Substitutions in a minibinder against a Pseudomonas acyl-CoA thioester hydrolase

The starting design is an 81-residue minibinder that sits with its beta strands against a Pseudomonas acyl-CoA thioester hydrolase.

Target: MSNLPTVFWSGPVQSEWTDYNGHLRDAFYLLIISFAGDELMVQIGLGPEGREQLGHSMFTLESHVQYLREVKVDQVVEVRGQIIAYDAKRLHLNFSLHLQGEQPPLATAEQLWLNVDMSGPKATPLAPTVASAVALMAKADQALETQGSIGRRIGLPAPKPSA

Starting design: SPFASGPVEIEDDDGNVLFTTDARDLRGLRDIRPGHSDISPVRIDDKPALVLLRGYLNADGEPRLRLVESLPLTEAEAAAM

Structure prediction before any mutation:
């Protein structure tokens, strides 16, 4: 059995996210992935109530998206997420979009998030309760199979080795 | 699905019940679904802990919750959650 990352969101591809041929458009892959990001925030204590009580939120600083396969309207998809690494104020995350229950992913989004004190706004360390949840999730995520490639740069394929 | 107040059984990797908790104490979890997780403060043998639970289907196809990781909490930490 595979150790796929946790599912944070699932649902059918909606028609307003698609082109004339019913294919999911590139911008909407990230929209769907952002729904999983919202649930990950809930799980670590930064849902609407937690954000209000702490005065903190997460800003996405970077996304690196790989588009691997098309998907059509009404197909049911799920987004899986994994904490790759973290420090006092940042999360390094990898999300993968799949047809429900299937491999390989349709897309991946490697992201960097920053914890922000909204009163500034300014970067701030994770609140203790959030830090505990992040540590717990990151520990559990170590056992999971990372989807796609981490740290990949945009570029042309490497030249073939010379003979 | 609607939750009433009542116990929810949390299992180990072998399907044995480790402890029970009130469904109302489980944060973000709306339904028990395979592959979904929940991080919640609970009490295990009356000691506070933060737990990561994951939904799965047992051999009979029934949804269940498995304990994946836990972090003991002090009473002050638990109150802060």
């Amino acid at each position: 059995m595979s150790n796929l990352p946790t599912v944070f969101w699932s649902g059918p591809v909606q028609s307003e996210w698609t082109d004339y041929n019913g294919h999911l458009r590139d911008a909407f892959y990230l929209l769907i992935i952002s729904f999983a990001g919202d649930e990950l925030m809930v799980q670590i204590g930064l849902g609407p109530e937690g954000r209000e009580q702490l005065g903190h939120s997460m800003f996405t600083l970077e996304s690196h998206v790989q588009y691997l396969r098309e998907v059509k309207v009404d197909q049911v998809v799920e987004v899986r997420g994994q904490i790759i690494a973290y420090d006092a104020k940042r999360l390094h995350l990898n999300f993968s979009l799949h047809l429900q229950g299937e491999q390989p992913p349709l897309a991946t989004a490697e992201q960097l998030w920053l914890n922000v004190d909204m009163s500034g706004p300014k970067a701030t360390p994770l609140a203790p309760t959030v830090a505990s949840a992040v540590a717990l999730m990151a520990k559990a995520d170590q056992a999971l199979e990372t989807q796609g490639s981490i740290g990949r740069r945009i570029g042309l394929p490497a030249p073939k080795p010379s003979a | 699905s609607p939750f009433a107040s009542g116990p929810v059984e949390i299992e180990d990797d072998d399907g044995n019940v480790l402890f029970t908790t009130d469904a109302r104490d489980l944060r973000g979890l709306r339904d028990i679904r395979p592959g979904h997780s929940d991080i919640s403060p609970v009490r295990i043998d009356d000691k506070p802990a933060l737990v990561l639970l994951r939904g799965y289907l047992n051999a009979d196809g029934e949804p269940r919750l498995r304990l994946v990781e836990s972090l003991p909490l002090t009473e002050a930490e638990a109150a802060a959650m």

Every structure here, and every gain, loss or tie in binding, is a computational estimate rather than a measurement.

The binder's third strand runs from Gly35 to Ile39 past target loop residues Thr6 and Val7 and target Gln43, making hydrogen bonds along the way. Binder Ile39, Leu50, Leu52, Glu69, Leu71 and Met81 cover a helical face of the target between Thr129 and Ala140. Each mutant is made from the running best and compared with it, beginning with this design.

1. Q: Binder Arg54 hydrogen-bonds to target Thr6, and Glu69 rests against target Leu136, Lys139 and Ala140. Is the Arg54Ile, Glu69Leu mutant going to bind the target worse? A: Yes, far worse by prediction, and it cannot be placed reliably on the target. Isoleucine has no side-chain hydrogen bond to offer, and leucine has no negative charge to complement Lys139. Either loss could matter.

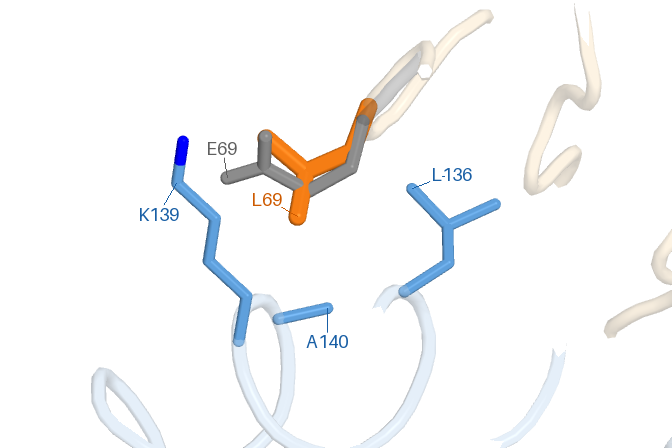
Glu69Leu beside target Leu136, Lys139 and Ala140, with the old side chain gray, the new one orange and target residues blue. Each close-up shows one of several predicted models, with close polar atoms joined by dashes; the text follows the consensus of the predictions, so the two can differ.

2. Q: Binder Ile39 lies against target Ala133 and Met137, its backbone bonded to target Gln43, while Arg54 reaches target Thr6. What consequence do Ile39His and Arg54Gln have for binding? A: Predicted binding becomes much weaker, with no dependable placement. Histidine brings a polar ring to a greasy patch, and the shorter glutamine may fall short of Thr6.

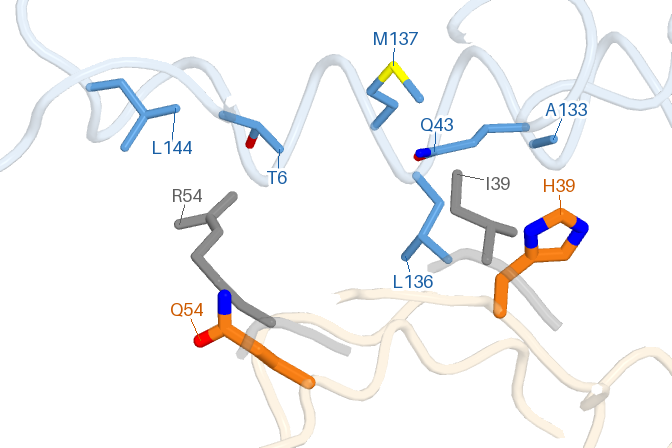
Ile39His and Arg54Gln with target Thr6, Gln43, Ala133 and Met137.

3. Q: Binder Glu69 lies beside target Lys139, and Leu71 touches target Ser132. True or false: compared with the running best, Glu69Arg with Leu71Asn changes binding very little. A: False; modelled binding deteriorates sharply, and the binder's position becomes uncertain. Arginine may repel Lys139, while asparagine offers less nonpolar surface than leucine.

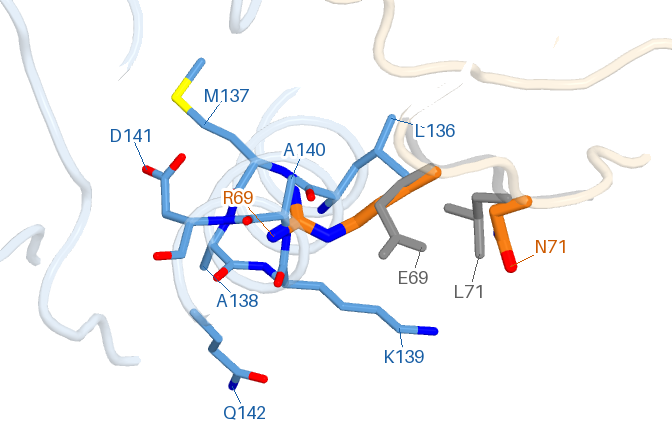
Glu69Arg and Leu71Asn, laid onto the earlier design's pose, near target Leu136, Lys139 and Ala140.

4. Q: Binder Arg33 only grazes target Ser10, as Val51 does target Leu136. Can you tell whether Arg33Lys with Val51Thr damages the interface? A: No damage is predicted; binding likely holds. Lys33 makes no lasting contact, and Thr51 still brushes Leu136. These conservative substitutions at the fringe probably have little to disturb. The running best stays as it is.

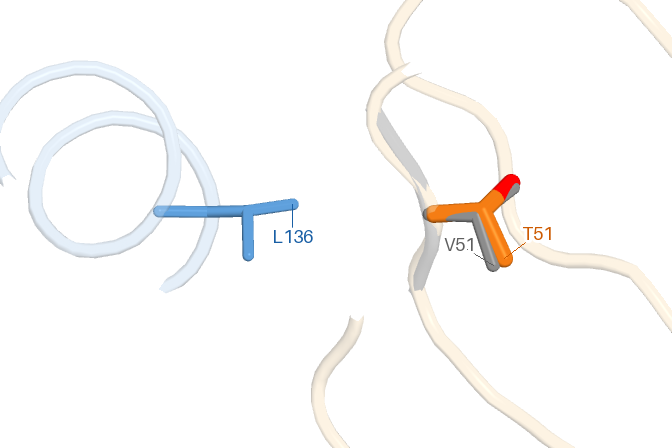
Val51Thr beside target Leu136.

5. Q: Binder Leu50 nestles against target Ser132, Ala133 and Leu136, while Ala80 just skims target Thr129. Is the Leu50Ala, Ala80Ser mutant going to bind worse? A: Yes, it is expected to bind far worse, and no reliable arrangement emerges. Shortening a central leucine would leave a hollow against the helix, which makes it the likelier cause, although the serine is not tested alone.

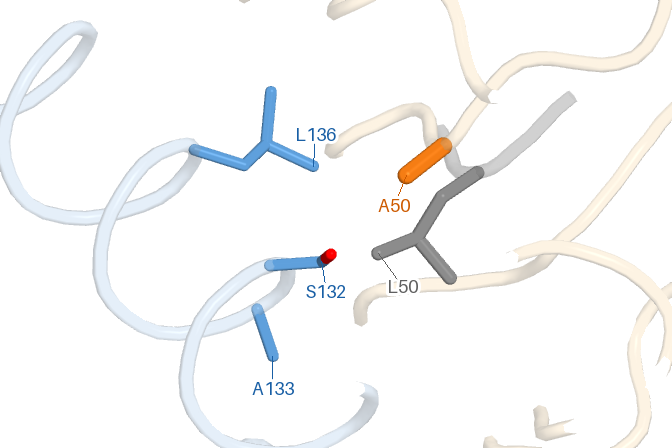
Leu50Ala with target Ser132, Ala133 and Leu136.

6. Q: Binder Asp38 makes glancing contact with target Gln43, and Met81 leans on target Thr129. What do Asp38Ala and Met81Phe do to binding? A: Computed binding becomes stronger, and both are carried into the new running best. Ala38 still grazes Gln43 and Phe81 still meets Thr129, while binder Ile39 loses its backbone bond to Gln43. The contacts do not explain the gain. A rigid ring may cover Thr129 better, or shedding a charge near the interface may help.

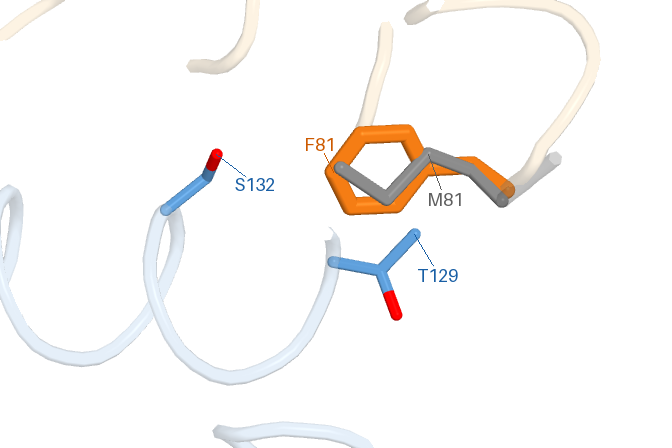
Met81Phe with target Thr129 and Ser132.

7. Q: Binder Ile39 now touches target Ala133, Leu136 and Met137, and Leu50 touches target Ser132, Ala133 and Leu136. True or false: Ile39Val with Leu50Phe changes binding very little. A: False; predicted binding falls steeply, leaving no trustworthy placement. Both residues remain hydrophobic, so shape probably matters here: valine may underfill its space, and phenylalanine may crowd the helix.

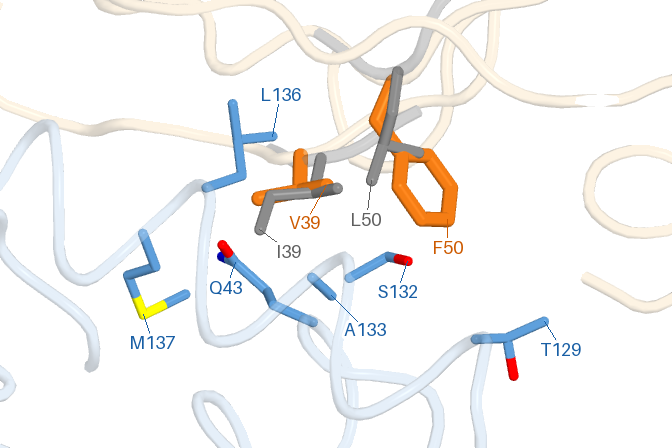
Leu50Phe and Ile39Val with target Ser132, Ala133, Leu136 and Met137.

8. Q: Binder Glu69 meets target Leu136, Lys139 and Ala140, and Leu71 meets target Ser132. Would you say that Glu69Val with Leu71Ile harms the interface? A: Yes, binding likely suffers. Val69 keeps the same neighbors, and Ile71 shifts to target Leu136. Binder Arg54 loses its bond to target Thr6, although the backbones of binder Gly35 and Ser37 gain bonds to it, and binder Leu52 reaches target Ala140. These additions apparently fail to offset the lost charge or altered fit.

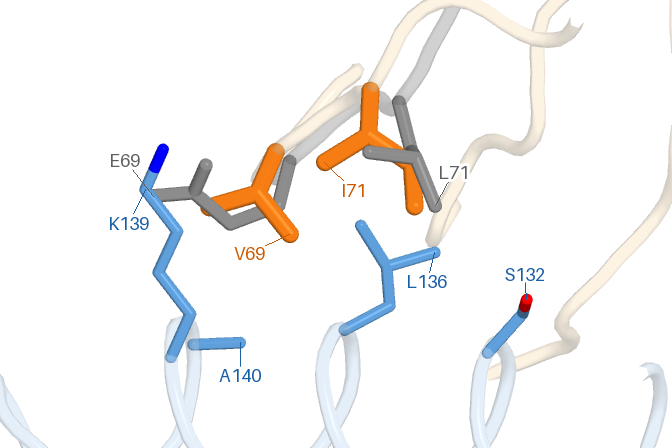
Glu69Val and Leu71Ile with target Ser132, Leu136, Lys139 and Ala140.

9. Q: Binder Arg54 bonds to target Thr6, and Leu71 sits against target Ser132. Will the Arg54Glu, Leu71Gln mutant bind worse? A: Yes, worse in the prediction. Glu54 has no stable contact, Gln71 moves to target Leu136, and binder Arg33 gains a hydrogen bond to target Ser10. Losing the link to Thr6 is a plausible cost, as is putting an amide against a leucine.

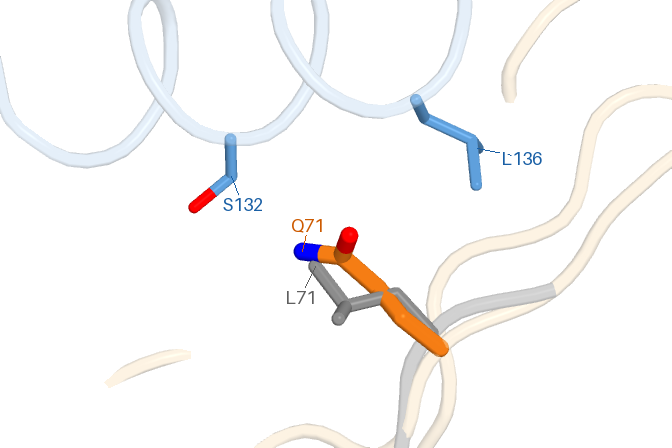
Leu71Gln with target Ser132 and Leu136.

10. Q: Binder Arg66 brushes target Met1, and Glu69 adjoins target Lys139. What follows from Arg66Glu with Glu69Lys? A: Modelled binding becomes much weaker, and the complex cannot be positioned with confidence. As with arginine earlier, a positive charge at 69 may repel Lys139, though the charge reversal at 66 could also contribute.

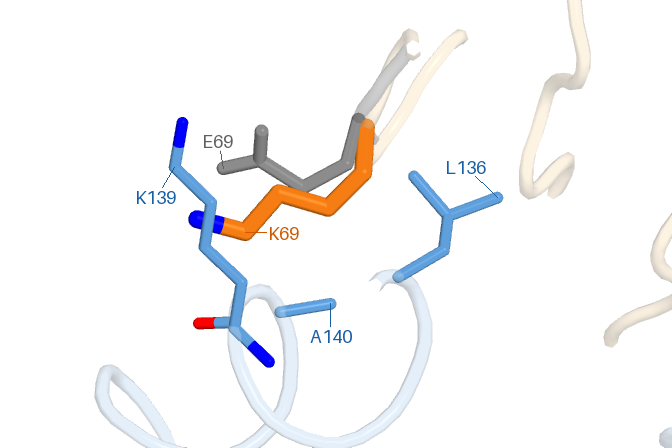
Glu69Lys, laid onto the earlier design's pose, with target Leu136, Lys139 and Ala140.

11. Q: Binder Arg33 skims target Ser10, and Leu52 presses against target Leu136 and Met137. True or false: Arg33Asn with Leu52Gly leaves binding much as it is. A: False; computed binding deteriorates greatly. Asn33 holds no contact, and Gly52 only grazes Leu136. Binder Arg54 loses its bond to target Thr6, while binder Ser37 settles against Thr6 and Ile39 regains its backbone bond to target Gln43. Glycine is the likelier cause, since it removes hydrophobic bulk and can loosen a strand.

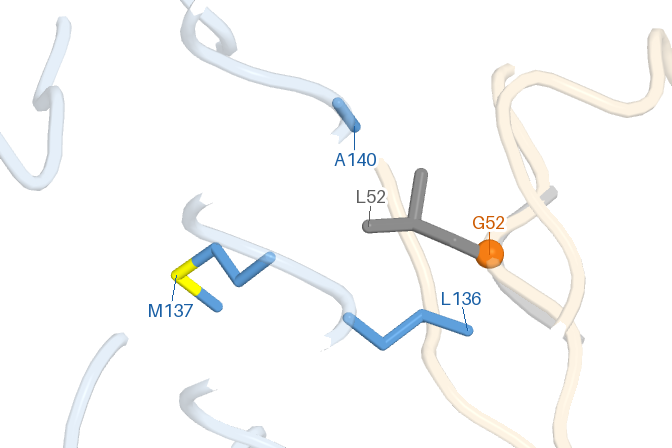
Leu52Gly with target Leu136, Met137 and Ala140.

12. Q: Binder Leu50 covers target Ser132, Ala133 and Leu136, and Phe81 covers target Thr129. Can you tell whether Leu50Ala with Phe81Met damages the interface? A: Yes, binding likely suffers badly. Ala50 scarcely reaches Leu136, and Met81 scarcely reaches Thr129. Binder Ile39 gains a backbone bond to target Gln43 as Ser37 loses one. Both mutants containing Ala50 fare very poorly, suggesting that the helix needs leucine's bulk here.

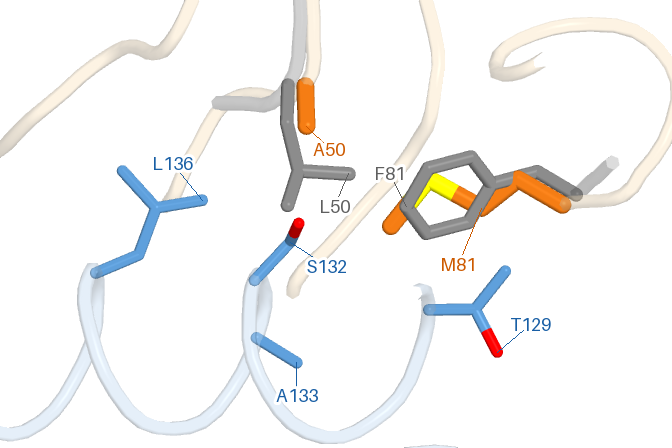
Leu50Ala and Phe81Met with target Thr129, Ser132, Ala133 and Leu136.

13. Q: Binder Ile39 fits against target Ala133, Leu136 and Met137, and Glu69 flanks target Lys139. Is the Ile39Thr, Glu69Gln mutant going to bind worse? A: Yes, far worse as modelled, with no credible placement. Threonine brings a hydroxyl to a nonpolar patch, while glutamine keeps glutamate's shape without its charge. Either could be responsible.

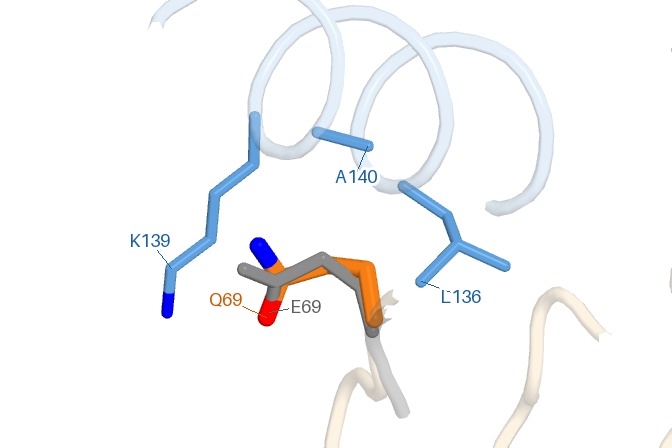
Glu69Gln with target Leu136, Lys139 and Ala140.

14. Q: Binder Val68, in a loop, lightly touches target Ala140, and Ala76, in the binder's helix, has no regular contact with the target. What consequence do Val68Pro and Ala76Glu have? A: Predicted binding becomes stronger, and both join the running best. Neither new residue keeps a contact with the target, but binder Ser37 gains a side-chain hydrogen bond to target Gln43. The benefit is presumably indirect: proline may stiffen the loop before Glu69, or glutamate may suit the binder's helix surface.

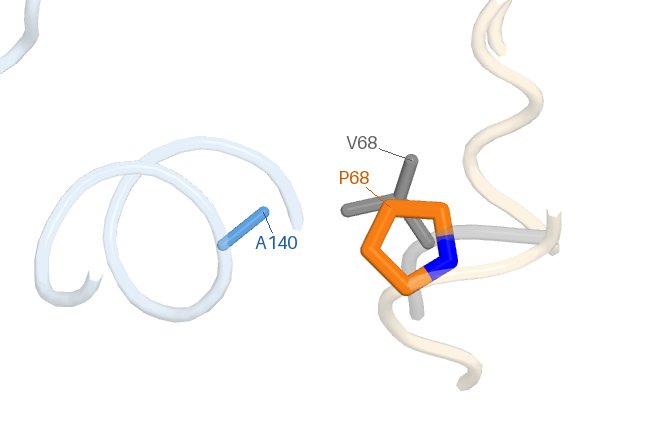
Val68Pro near target Ala140.

15. Q: Binder Ser37 hydrogen-bonds to target Gln43 through both backbone and side chain, and Leu71 touches target Ser132. True or false: Ser37Asp with Leu71Gln changes binding very little. A: False; expected binding drops sharply, and the placement is unreliable. Gln71 also appears in an earlier, milder loss, so aspartate may add a penalty by forcing a charge into a close polar fit. The other substitutions differ, however, so this remains an inference.

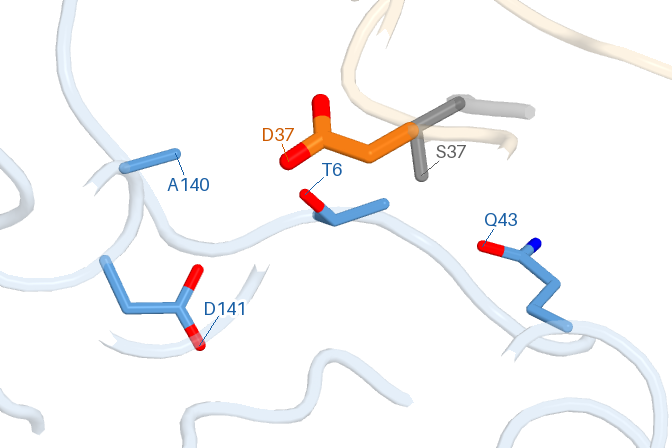
Ser37Asp, laid onto the earlier design's pose, with target Thr6, Gln43, Ala140 and Asp141.

The overall best is mutant 14, which carries Asp38Ala, Val68Pro, Ala76Glu and Met81Phe. It is predicted to bind far better than the starting design, through a confidently modelled interface.

Final design: SPFASGPVEIEDDDGNVLFTTDARDLRGLRDIRPGHSAISPVRIDDKPALVLLRGYLNADGEPRLRLPESLPLTEEEAAAF

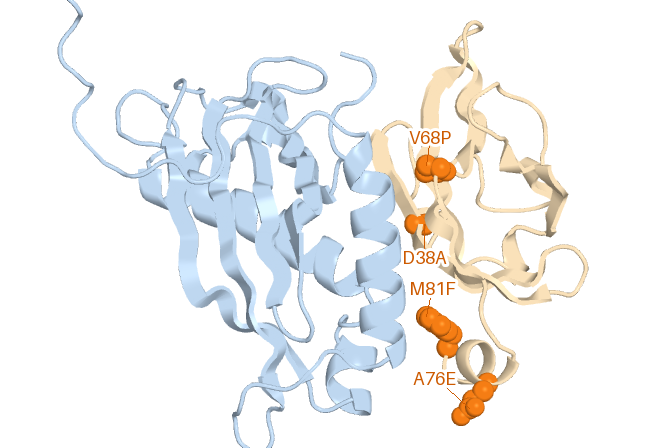
The whole final complex, with the target pale blue, the binder pale orange and the side chains that differ from the start as orange spheres.

What does this target want from a binder? The predictions favor closely fitted aliphatic side chains, binder Ile39, Leu50 and Leu52, over target Ala133, Leu136 and Met137, with binder Leu71 beside target Ser132. On the polar side, they favor a strand that bonds to target Val7 through Gly35 and His36, a small hydroxyl at 37 for target Gln43, and a long hydrogen-bond donor, Arg54, for target Thr6. They also favor an acid at binder position 69, near target Lys139.

The modelled gains come at the margins, from Ala38 with Phe81, whose ring lies on target Thr129, and from Pro68 with Glu76. Because substitutions always come in pairs, individual credit and blame remain uncertain. Still, the predictions argue against shrinking, enlarging or adding polarity to the central hydrophobic residues, against neutralizing or reversing the charge at 69, and against replacing Ser37, Arg54 or Leu71 with the alternatives tried here.